Q: How does a binder grip a surface crowded with negative charge? This site on a bacterial DoxX family protein mixes aspartates and glutamates with a few nonpolar and aromatic side chains, and the binder is a helical miniprotein of 90 residues.

Target sequence: MLMTLREYLLKIPEFSLSHLLIRIPLIVVFAQQGLDKLPVDPDMADGYGLPYIVWWFVAYGELGAAAGLAVGALTALHYIKNFPFVLEFGDLITRFSGITICCIMTGVIWLAEPESLMDVLLYDQFHVFLWVGGLFFALRGNRLAYDS

Starting binder: ERRRRRERRRRLRERLERLVKEAEKKLPPEERRRARYVRNAARPAAGKGGKSPEKYVGIALVDVAYALRVAPGSPEVREVALEYLAEALA

Modelled complex:
């Protein structure tokens, strides 16, 4: 019997909690980074060459993204699947948190004054991984969690 | 007063940045990349924590070290960098 390549690939099981492999490190990193910036200090903003309001939004954006990813994870619990508005809210807050991470990490990468995209990919890899992690949740939301 | 000192630090930092940008353009690209790699690795670490005076001095030290590395023969860069560091220490 000949099975197509597609038929073989469809037999590989999907891991319904795999979103946690990315979600938990992002929550930890952005919670730590946001808390580390409190209380928001104009002298620190000046030190980095940023307007105070930008620094303020970065600090609270990091905390908000971490909280949003955490809330999104909680809405993915199997006991909550019977509440469609909660699922939609969890998906939306997860996506918004991902967008926020992308915005923050774009600013972080830009502040390092890279000379080219290749320099970012070769010499700023941790921030690239954080940026891609944010993009992953912006594009996928909670769908991996719900498809279990 | 505290506001006047903050404004003076900002002006010195901005002046130093302009001088450094001019000096960077004269470096071979590989030397500039290496200098920036060190600065970009050190700057976030120097700025971690709350409002500690050590954080200001740390960030200022990283920026001064970068300036002196990319413009080692410039008396103007040296003078501005030392004045900026002195303001950060005060």
């Amino acid at each position: 019997m000949l099975m197509t390549l597609r038929e073989y690939l469809l037999k590989i099981p999907e891991f319904s909690l795999s979103h946690l492999l990315i979600r938990i490190p992002l929550i930890v990193v952005f919670a730590q980074q946001g808390l580390d910036k409190l209380p928001v200090d104009p002298d620190m903003a000046d030190g980095y060459g940023l307007p105070y309001i930008v620094w303020w939004f970065v600090a609270y954006g990091e905390l908000g993204a971490a909280a949003g990813l955490a809330v999104g994870a909680l809405t993915a619990l199997h006991y909550i699947k019977n509440f469609p508005f909660v699922l939609e809210f969890g998906d939306l807050i997860t996506r918004f948190s991902g967008i926020t991470i992308c915005c923050i990490m774009t600013g972080v990468i830009w502040l390092a004054e890279p000379e080219s995209l290749m320099d970012v990919l070769l010499y700023d890899q941790f921030h690239v991984f954080l940026w891609v992690g944010g993009l992953f949740f912006a594009l996928r939301g909670n769908r991996l969690a719900y498809d279990s | 007063e505290r506001r006047r000192r903050r404004e003076r630090r900002r002006r010195l930092r901005e002046r130093l940045e302009r001088l450094v940008k001019e000096a960077e353009k004269k470096l071979p690209p590989e030397e500039r990349r290496r200098a920036r790699y060190v600065r970009n690795a050190a700057r976030p670490a120097a700025g971690k924590g709350g409002k500690s005076p050590e954080k200001y001095v740390g960030i200022a030290l990283v920026d001064v070290a970068y300036a002196l590395r990319v413009a080692p023969g410039s008396p103007e860069v040296r003078e501005v960098a030392l004045e900026y560091l002195a303001e950060a220490l005060a």

A: Carboxylates give up favorable contacts with water when buried, so they generally need charged or hydrogen-bonding partners, while nonpolar groups need a matching shape. All structures and binding outcomes here are computed, not measured. Each mutant is built on the template, meaning the best design so far, and compared with it.

Q: Binder Arg32 forms a salt bridge with target Glu115, Arg33 pairs with target Asp119 and rests against Tyr123, and Tyr56 lies against target Asp43. If I introduce Arg32 to Ser, Arg33 to Lys and Tyr56 to Ile, does predicted binding go down?

A: Yes, it drops, and the mutant has no reliable docked position. Losing the charge at 32 may matter, but the three effects cannot be separated. The starting design stays the template.

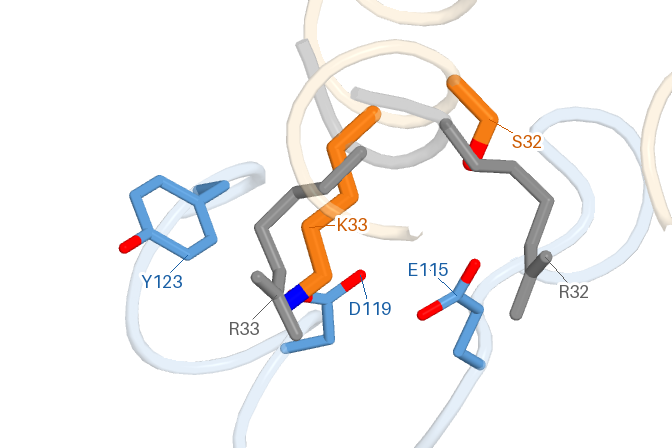
Arg32 to Ser and Arg33 to Lys near target Glu115, Asp119 and Tyr123, with old side chains gray, new ones orange and target residues blue. Throughout, dashed lines are the polar contacts of just the one model drawn; the discussion ignores those that don't recur across predictions.

Q: Binder Ile59, on the third helix, nestles against target Met44 and Tyr48. Is Ile59 to Val predicted to be beneficial, detrimental or neutral?

A: Detrimental, with no clear binding arrangement. Valine is one carbon smaller and probably fills this nonpolar patch less well.

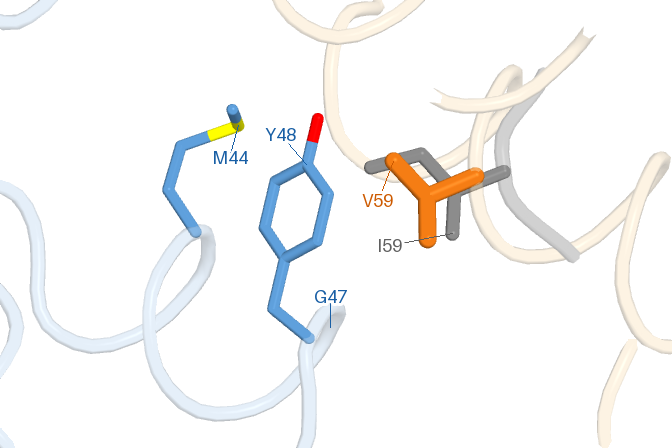
Ile59 to Val beside target Met44, Gly47 and Tyr48.

Q: Binder Arg32, on the second helix, pairs with target Glu115. What's the predicted outcome of Arg32 to Glu alone?

A: A reduction, and the docking becomes uncertain. Reversing the charge likely turns attraction to Glu115 into repulsion.

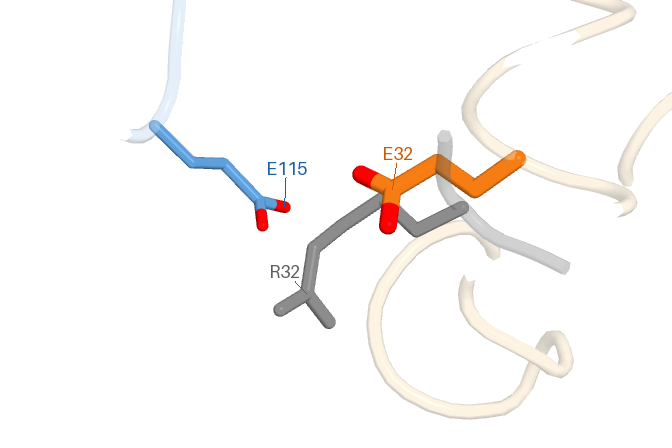
Arg32 to Glu beside target Glu115.

Q: On the first helix, binder Arg9 makes a salt bridge with target Asp43. Does the Arg9 to Tyr mutant hold on more tightly in the prediction?

A: Seemingly not; its grip loosens, and its placement is unclear. Tyrosine can donate a hydrogen bond, but it lacks the positive charge that Asp43 presumably favors.

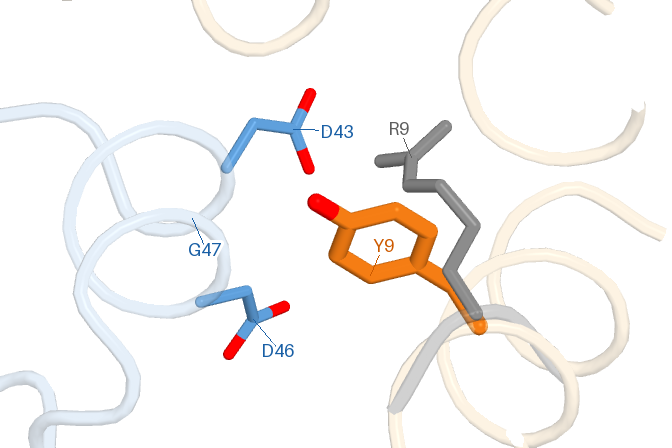
Arg9 to Tyr near target Asp43, Asp46 and Gly47.

Q: Binder Arg33 touches target Tyr123 and pairs with Asp119. Say we engineered Arg33 to Met. Gain, loss or no real change in predicted binding?

A: Loss, with no dependable model of the complex. Methionine keeps a long, flexible chain, which suggests that the charged tip of arginine contributes.

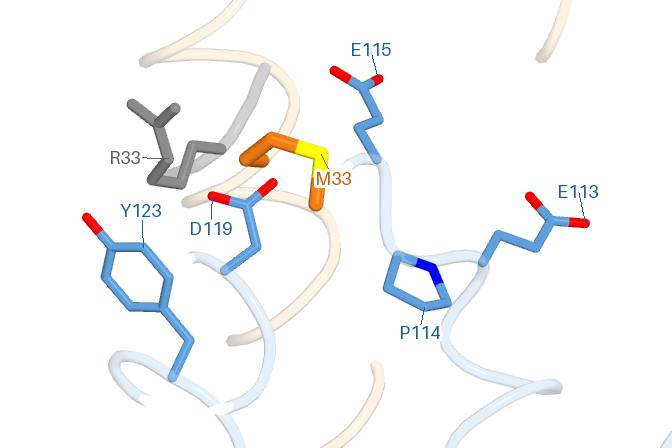
Arg33 to Met near target Glu113, Pro114, Glu115, Asp119 and Tyr123.

Q: Back at binder Arg9, the partner of target Asp43, how does the prediction tag Arg9 to His: better, worse or tie?

A: Worse, again without a trustworthy placement. Histidine is shorter and mostly uncharged at neutral pH. Like tyrosine, it seems a poor substitute in this salt bridge.

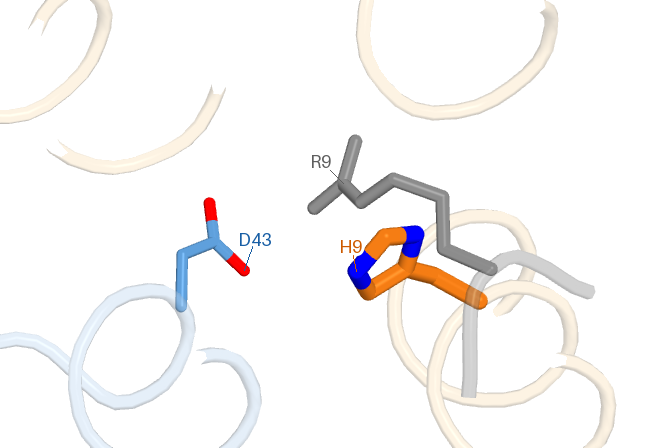
Arg9 to His beside target Asp43.

Q: Binder Gly49 sits in a loop and makes no lasting contact with the target. If I introduce Gly49 to Lys, does predicted binding go down?

A: No, it holds steady. The lysine finds no regular partner, and binder Tyr37 loses its contact with target Tyr123. Extra positive charge seems of little use without an acid in reach, and the template keeps glycine.

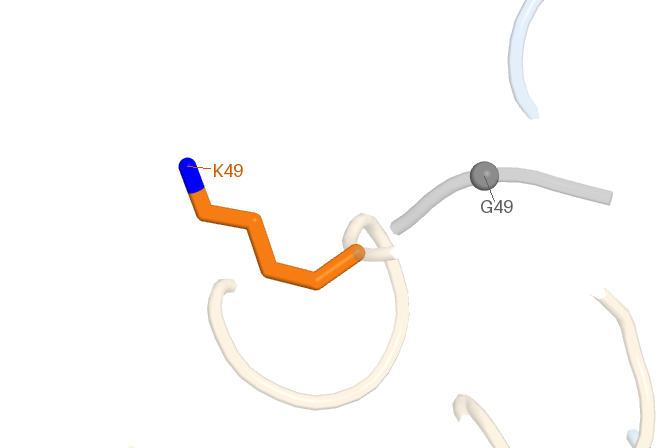
Gly49 to Lys, with the old binder overlaid on the new pose and no target residue near enough to draw.

Q: Binder Arg10 pairs with target Asp46, and Lys21 with target Glu113. Binder Arg36 pairs with target Glu115 and hydrogen bonds to the Glu113 backbone. Choose one predicted label for Arg10 to Ala, Lys21 to Ala and Arg36 to Glu together: beneficial, detrimental or neutral.

A: Detrimental, and no convincing complex emerges. Three salt bridge partners disappear and an acid arrives near Glu115. That plausibly explains the loss, though no mutation can be singled out.

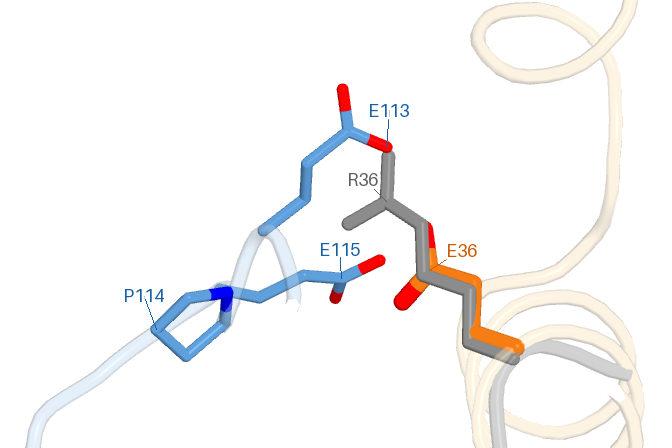
Arg36 to Glu near target Glu113, Pro114 and Glu115, with the mutant overlaid on the template's pose.

Q: Binder Arg6 pairs with target Asp43 and touches Asp46. Binder Arg43 hydrogen bonds to the backbone of target Gly47 and leans on Tyr48, while binder Tyr56 touches target Asp43. What's the predicted outcome of Arg6 to His, Arg43 to Tyr and Tyr56 to His?

A: A reduction, with the docking left in doubt. Replacing two flexible cations with rings may cost both attraction and fit, but each mutation's share is unknown.

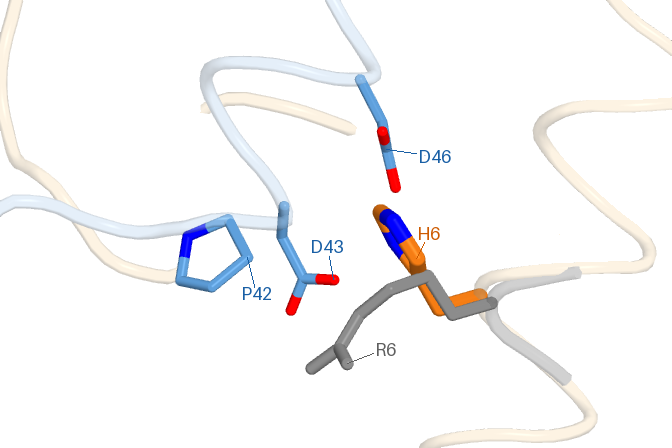
Arg6 to His near target Pro42, Asp43 and Asp46, with the mutant overlaid on the template's pose.

Q: Binder Gly49 has no regular partner on the target. Is the Gly49 to Asn mutant predicted to hold on more tightly?

A: Seemingly not; its grip stays similar. Asparagine forms no lasting contact either. Binder Ile59 gains a contact with target Gly47, while binder Tyr37 loses target Tyr123. This loop position appears tolerant, and the template is unchanged.

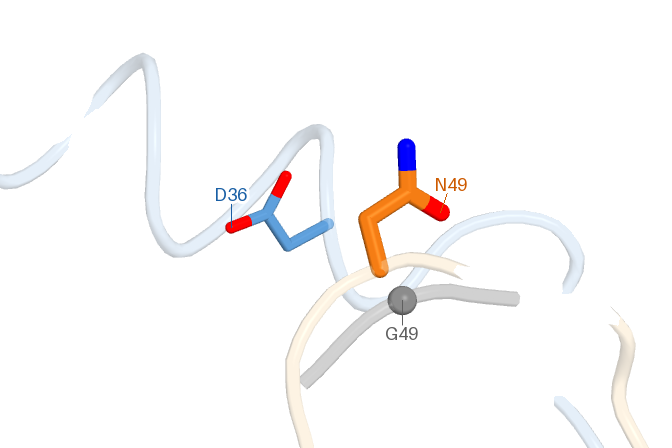
Gly49 to Asn near target Asp36.

Q: Binder Arg32 pairs with target Glu115, Arg33 meets target Asp119 and Tyr123, and binder Gly49 is free. Say we engineered Arg32 to Lys, Arg33 to Ala and Gly49 to Arg. Predicted gain, loss or no real change?

A: Loss, and the binder's position is unresolved. Since 49 tolerates lysine, the mutations at 32 and 33 are the likelier causes. Whether lysine alone could serve at 32 remains open.

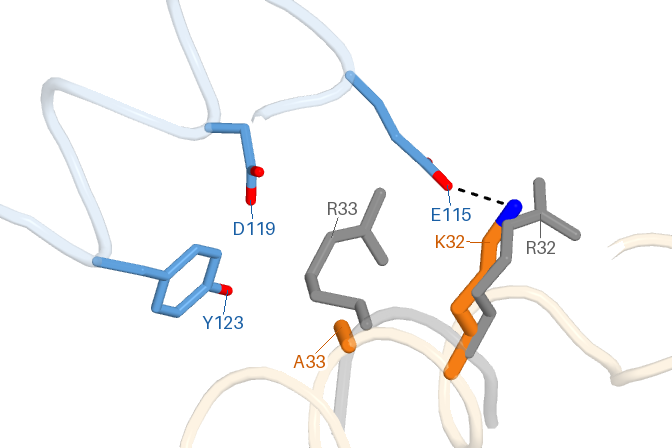
Arg32 to Lys and Arg33 to Ala near target Glu115, Asp119 and Tyr123.

Q: Binder Ile59 sits against target Met44 and Tyr48. Tag Ile59 to Leu with its prediction: better, worse or tie.

A: Better. Leucine keeps both contacts and also reaches target Gly47, although binder Arg43 no longer leans on Tyr48. Leucine is the same size as isoleucine but branches farther from the backbone, which probably fits the patch better and also suits a helix. This mutant becomes the template.

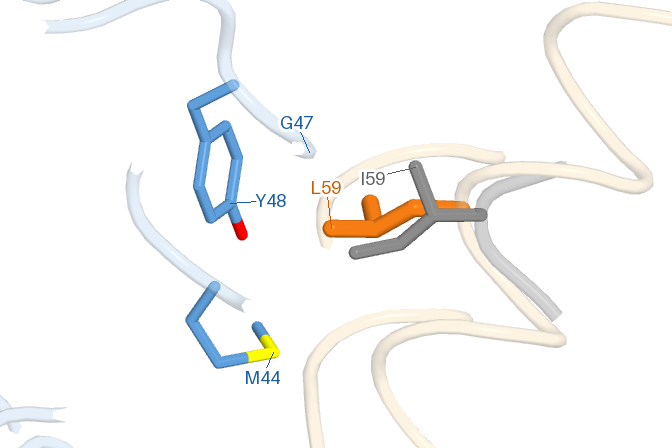
Ile59 to Leu beside target Met44, Gly47 and Tyr48.

Q: In this template, binder Lys55 touches target Met44 and engages target Asp36 through a salt bridge and a backbone hydrogen bond. If I introduce Lys55 to Tyr, does predicted binding go down?

A: No, it holds steady. Tyrosine keeps Met44 but gives up Asp36. Elsewhere, binder Lys51 and Arg33 gain packing against target Leu38 and Asp119, respectively, while binder Arg13 loses target Gly47 and Ser52 loses its hydrogen bond to target Asp41. These shifts may cancel out. The template keeps lysine.

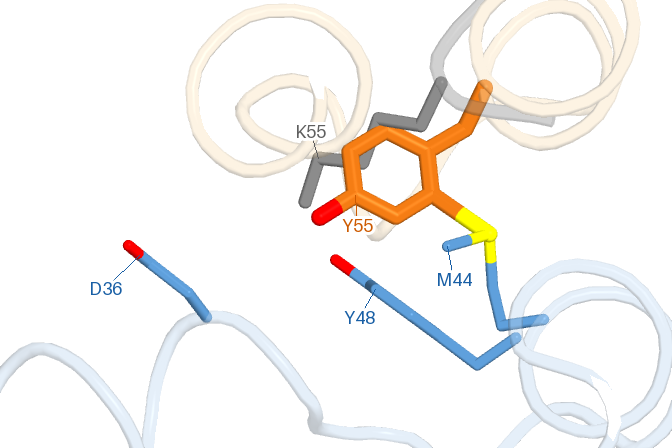
Lys55 to Tyr near target Asp36, Met44 and Tyr48.

Q: Binder Arg33 now contributes just its salt bridge with target Asp119. Is Arg33 to Leu predicted to be beneficial, detrimental or neutral?

A: Detrimental. Leucine lies against Asp119 and Tyr123 but cannot form the salt bridge. Binder Arg36, Tyr37 and Arg43 gain packing contacts, while binder Arg39 loses its hydrogen bond to the backbone of target Ala112. As with methionine, nonpolar contact apparently does not replace the charge.

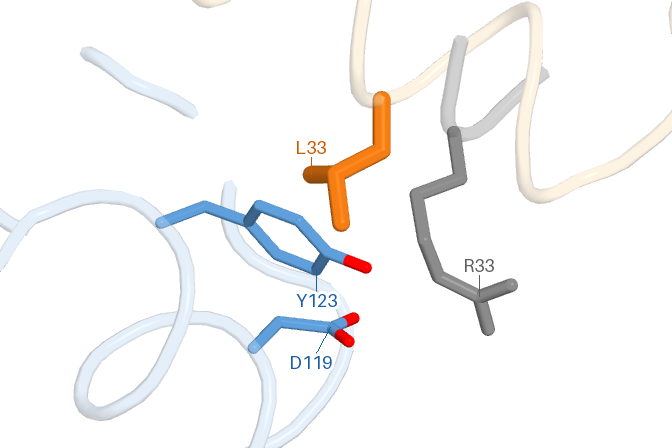
Arg33 to Leu beside target Asp119 and Tyr123.

Q: Binder Pro44, in the second helix, has no persistent contact with the target. What's the predicted outcome of Pro44 to Glu?

A: An improvement. The glutamate hydrogen bonds to target His127, while binder Tyr56 loses a contact with target Gly47. The new bond may help, and so may removing a proline, which interrupts a helix's backbone hydrogen bonding. Glu44 joins Leu59 in the template.

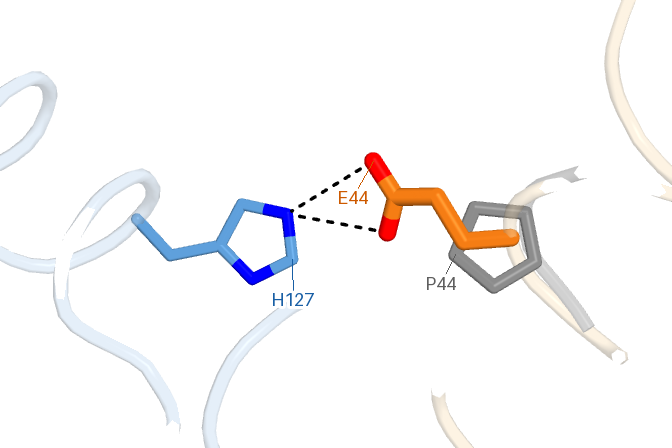
Pro44 to Glu beside target His127.

Q: Binder Leu59 covers target Met44, Gly47 and Tyr48. Does the Leu59 to Met mutant hold on more tightly in the prediction?

A: Seemingly not; its grip loosens. Methionine touches the same three residues, so those contacts don't explain the result. Binder Asn40 stops packing against target Ala112, and binder Glu24 is no longer close to target Glu113. Perhaps the flexible, unbranched chain seats the binder less precisely. Leucine stays.

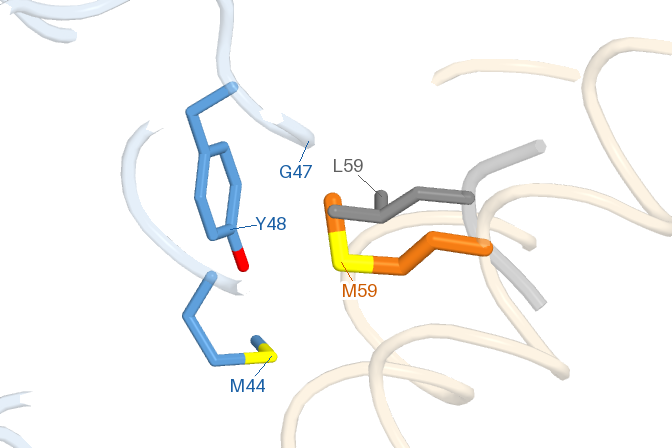
Leu59 to Met beside target Met44, Gly47 and Tyr48.

Q: Binder Lys55 engages target Asp36 and Met44, Tyr56 lies against target Asp43, and binder Asp63 only grazes target Gly47. Say we engineered Lys55 to Trp, Tyr56 to Val and Asp63 to Thr. Predicted gain, loss or no real change?

A: A large loss, with no credible docked arrangement. Tyrosine is tolerated at 55, so losing that charge alone is an unlikely explanation. Tryptophan's bulk, the missing ring at 56, or two beta-branched residues straining the third helix could each contribute.

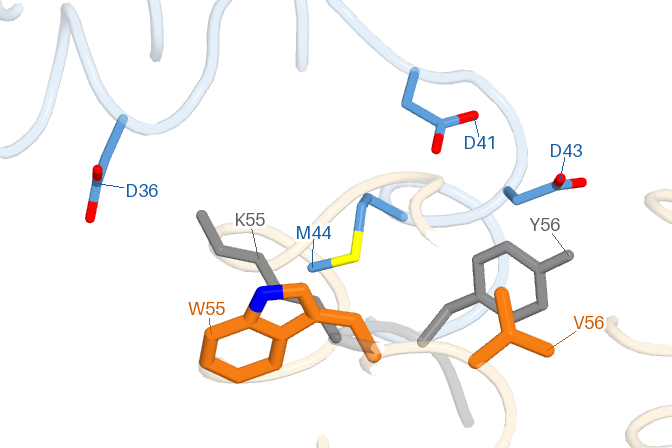
Lys55 to Trp and Tyr56 to Val near target Asp36, Asp41, Asp43 and Met44, with the mutant overlaid on the template's pose.

Q: Binder Glu24 sits near the like charge of target Glu113, while binder Leu61 and Leu89 make no sustained target contact. How does the prediction tag Glu24 to Ala, Leu61 to Arg and Leu89 to Gln together: better, worse or tie?

A: Better. None of the new residues holds a target contact, but binder Arg10 gains a salt bridge with target Asp46, and binder Arg32 and Arg36 settle against target Glu115. Relieving repulsion and making the binder more positive are plausible reasons, though the credit cannot be divided. All three enter the template.

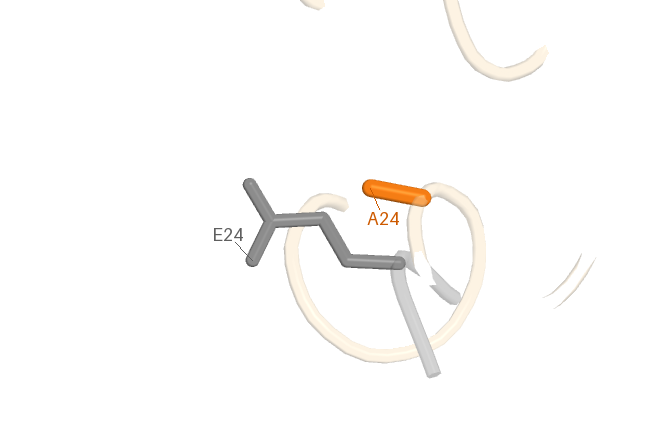
Glu24 to Ala, with no target residue near enough to draw.

Q: Binder Arg10 pairs with target Asp46, and Leu59 covers target Met44, Gly47 and Tyr48. Binder Arg36 now pairs with target Glu115 and Asp119 and hydrogen bonds to the Glu113 backbone. If I introduce Arg10 to Ile, Arg36 to Gln and Leu59 to Tyr, does predicted binding go down?

A: Yes, it drops sharply, and the complex cannot be placed with confidence. Two well-connected charges vanish, and a large ring may crowd the nonpolar patch. Any of these could be responsible, and the template stands.

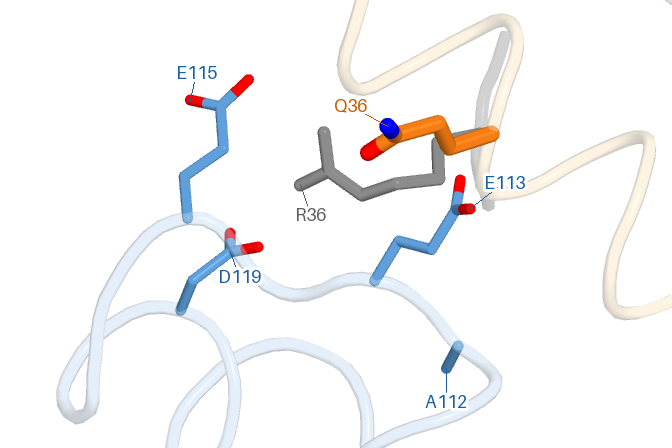
Arg36 to Gln near target Ala112, Glu113, Glu115 and Asp119.

Q: Which design comes out best overall?

A: The one carrying Glu24 to Ala, Pro44 to Glu, Ile59 to Leu, Leu61 to Arg and Leu89 to Gln. Its predicted binding is far better than the starting design's, and its interface is modelled with confidence.

Final binder: ERRRRRERRRRLRERLERLVKEAAKKLPPEERRRARYVRNAAREAAGKGGKSPEKYVGLARVDVAYALRVAPGSPEVREVALEYLAEAQA

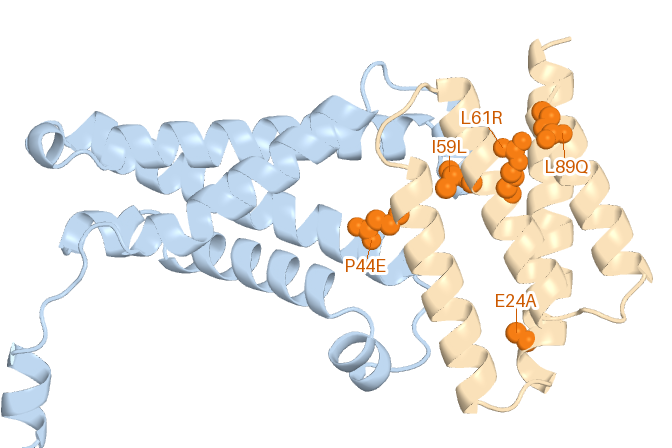
The whole final complex, with the target pale blue, the binder pale orange and the side chains that differ from the start as orange spheres.

Q: What does this target want from a binder?

A: The predictions favor positive side chains facing two acidic clusters. Binder Arg6, Arg9 and Arg10 meet target Asp43 and Asp46, while binder Lys21, Arg32, Arg36 and Arg39 meet target Glu113, Glu115 and Asp119. Single mutations support arginine at 9 and 32, and also at 33, although that residue finally just rests against target Tyr123. Evidence for the others comes from contacts or combined mutations.

The nonpolar patch at target Met44, Gly47 and Tyr48 favors leucine at binder position 59 over isoleucine, valine or methionine, with binder Tyr56 packing alongside. Glutamate is preferred to proline at binder position 44, though its bond to target His127 does not persist in the final model. Binder positions 49 and 55 allow some variation.

The predictions argue against trading the paired arginines for neutral side chains, or placing acids near target Glu115 and probably Glu113.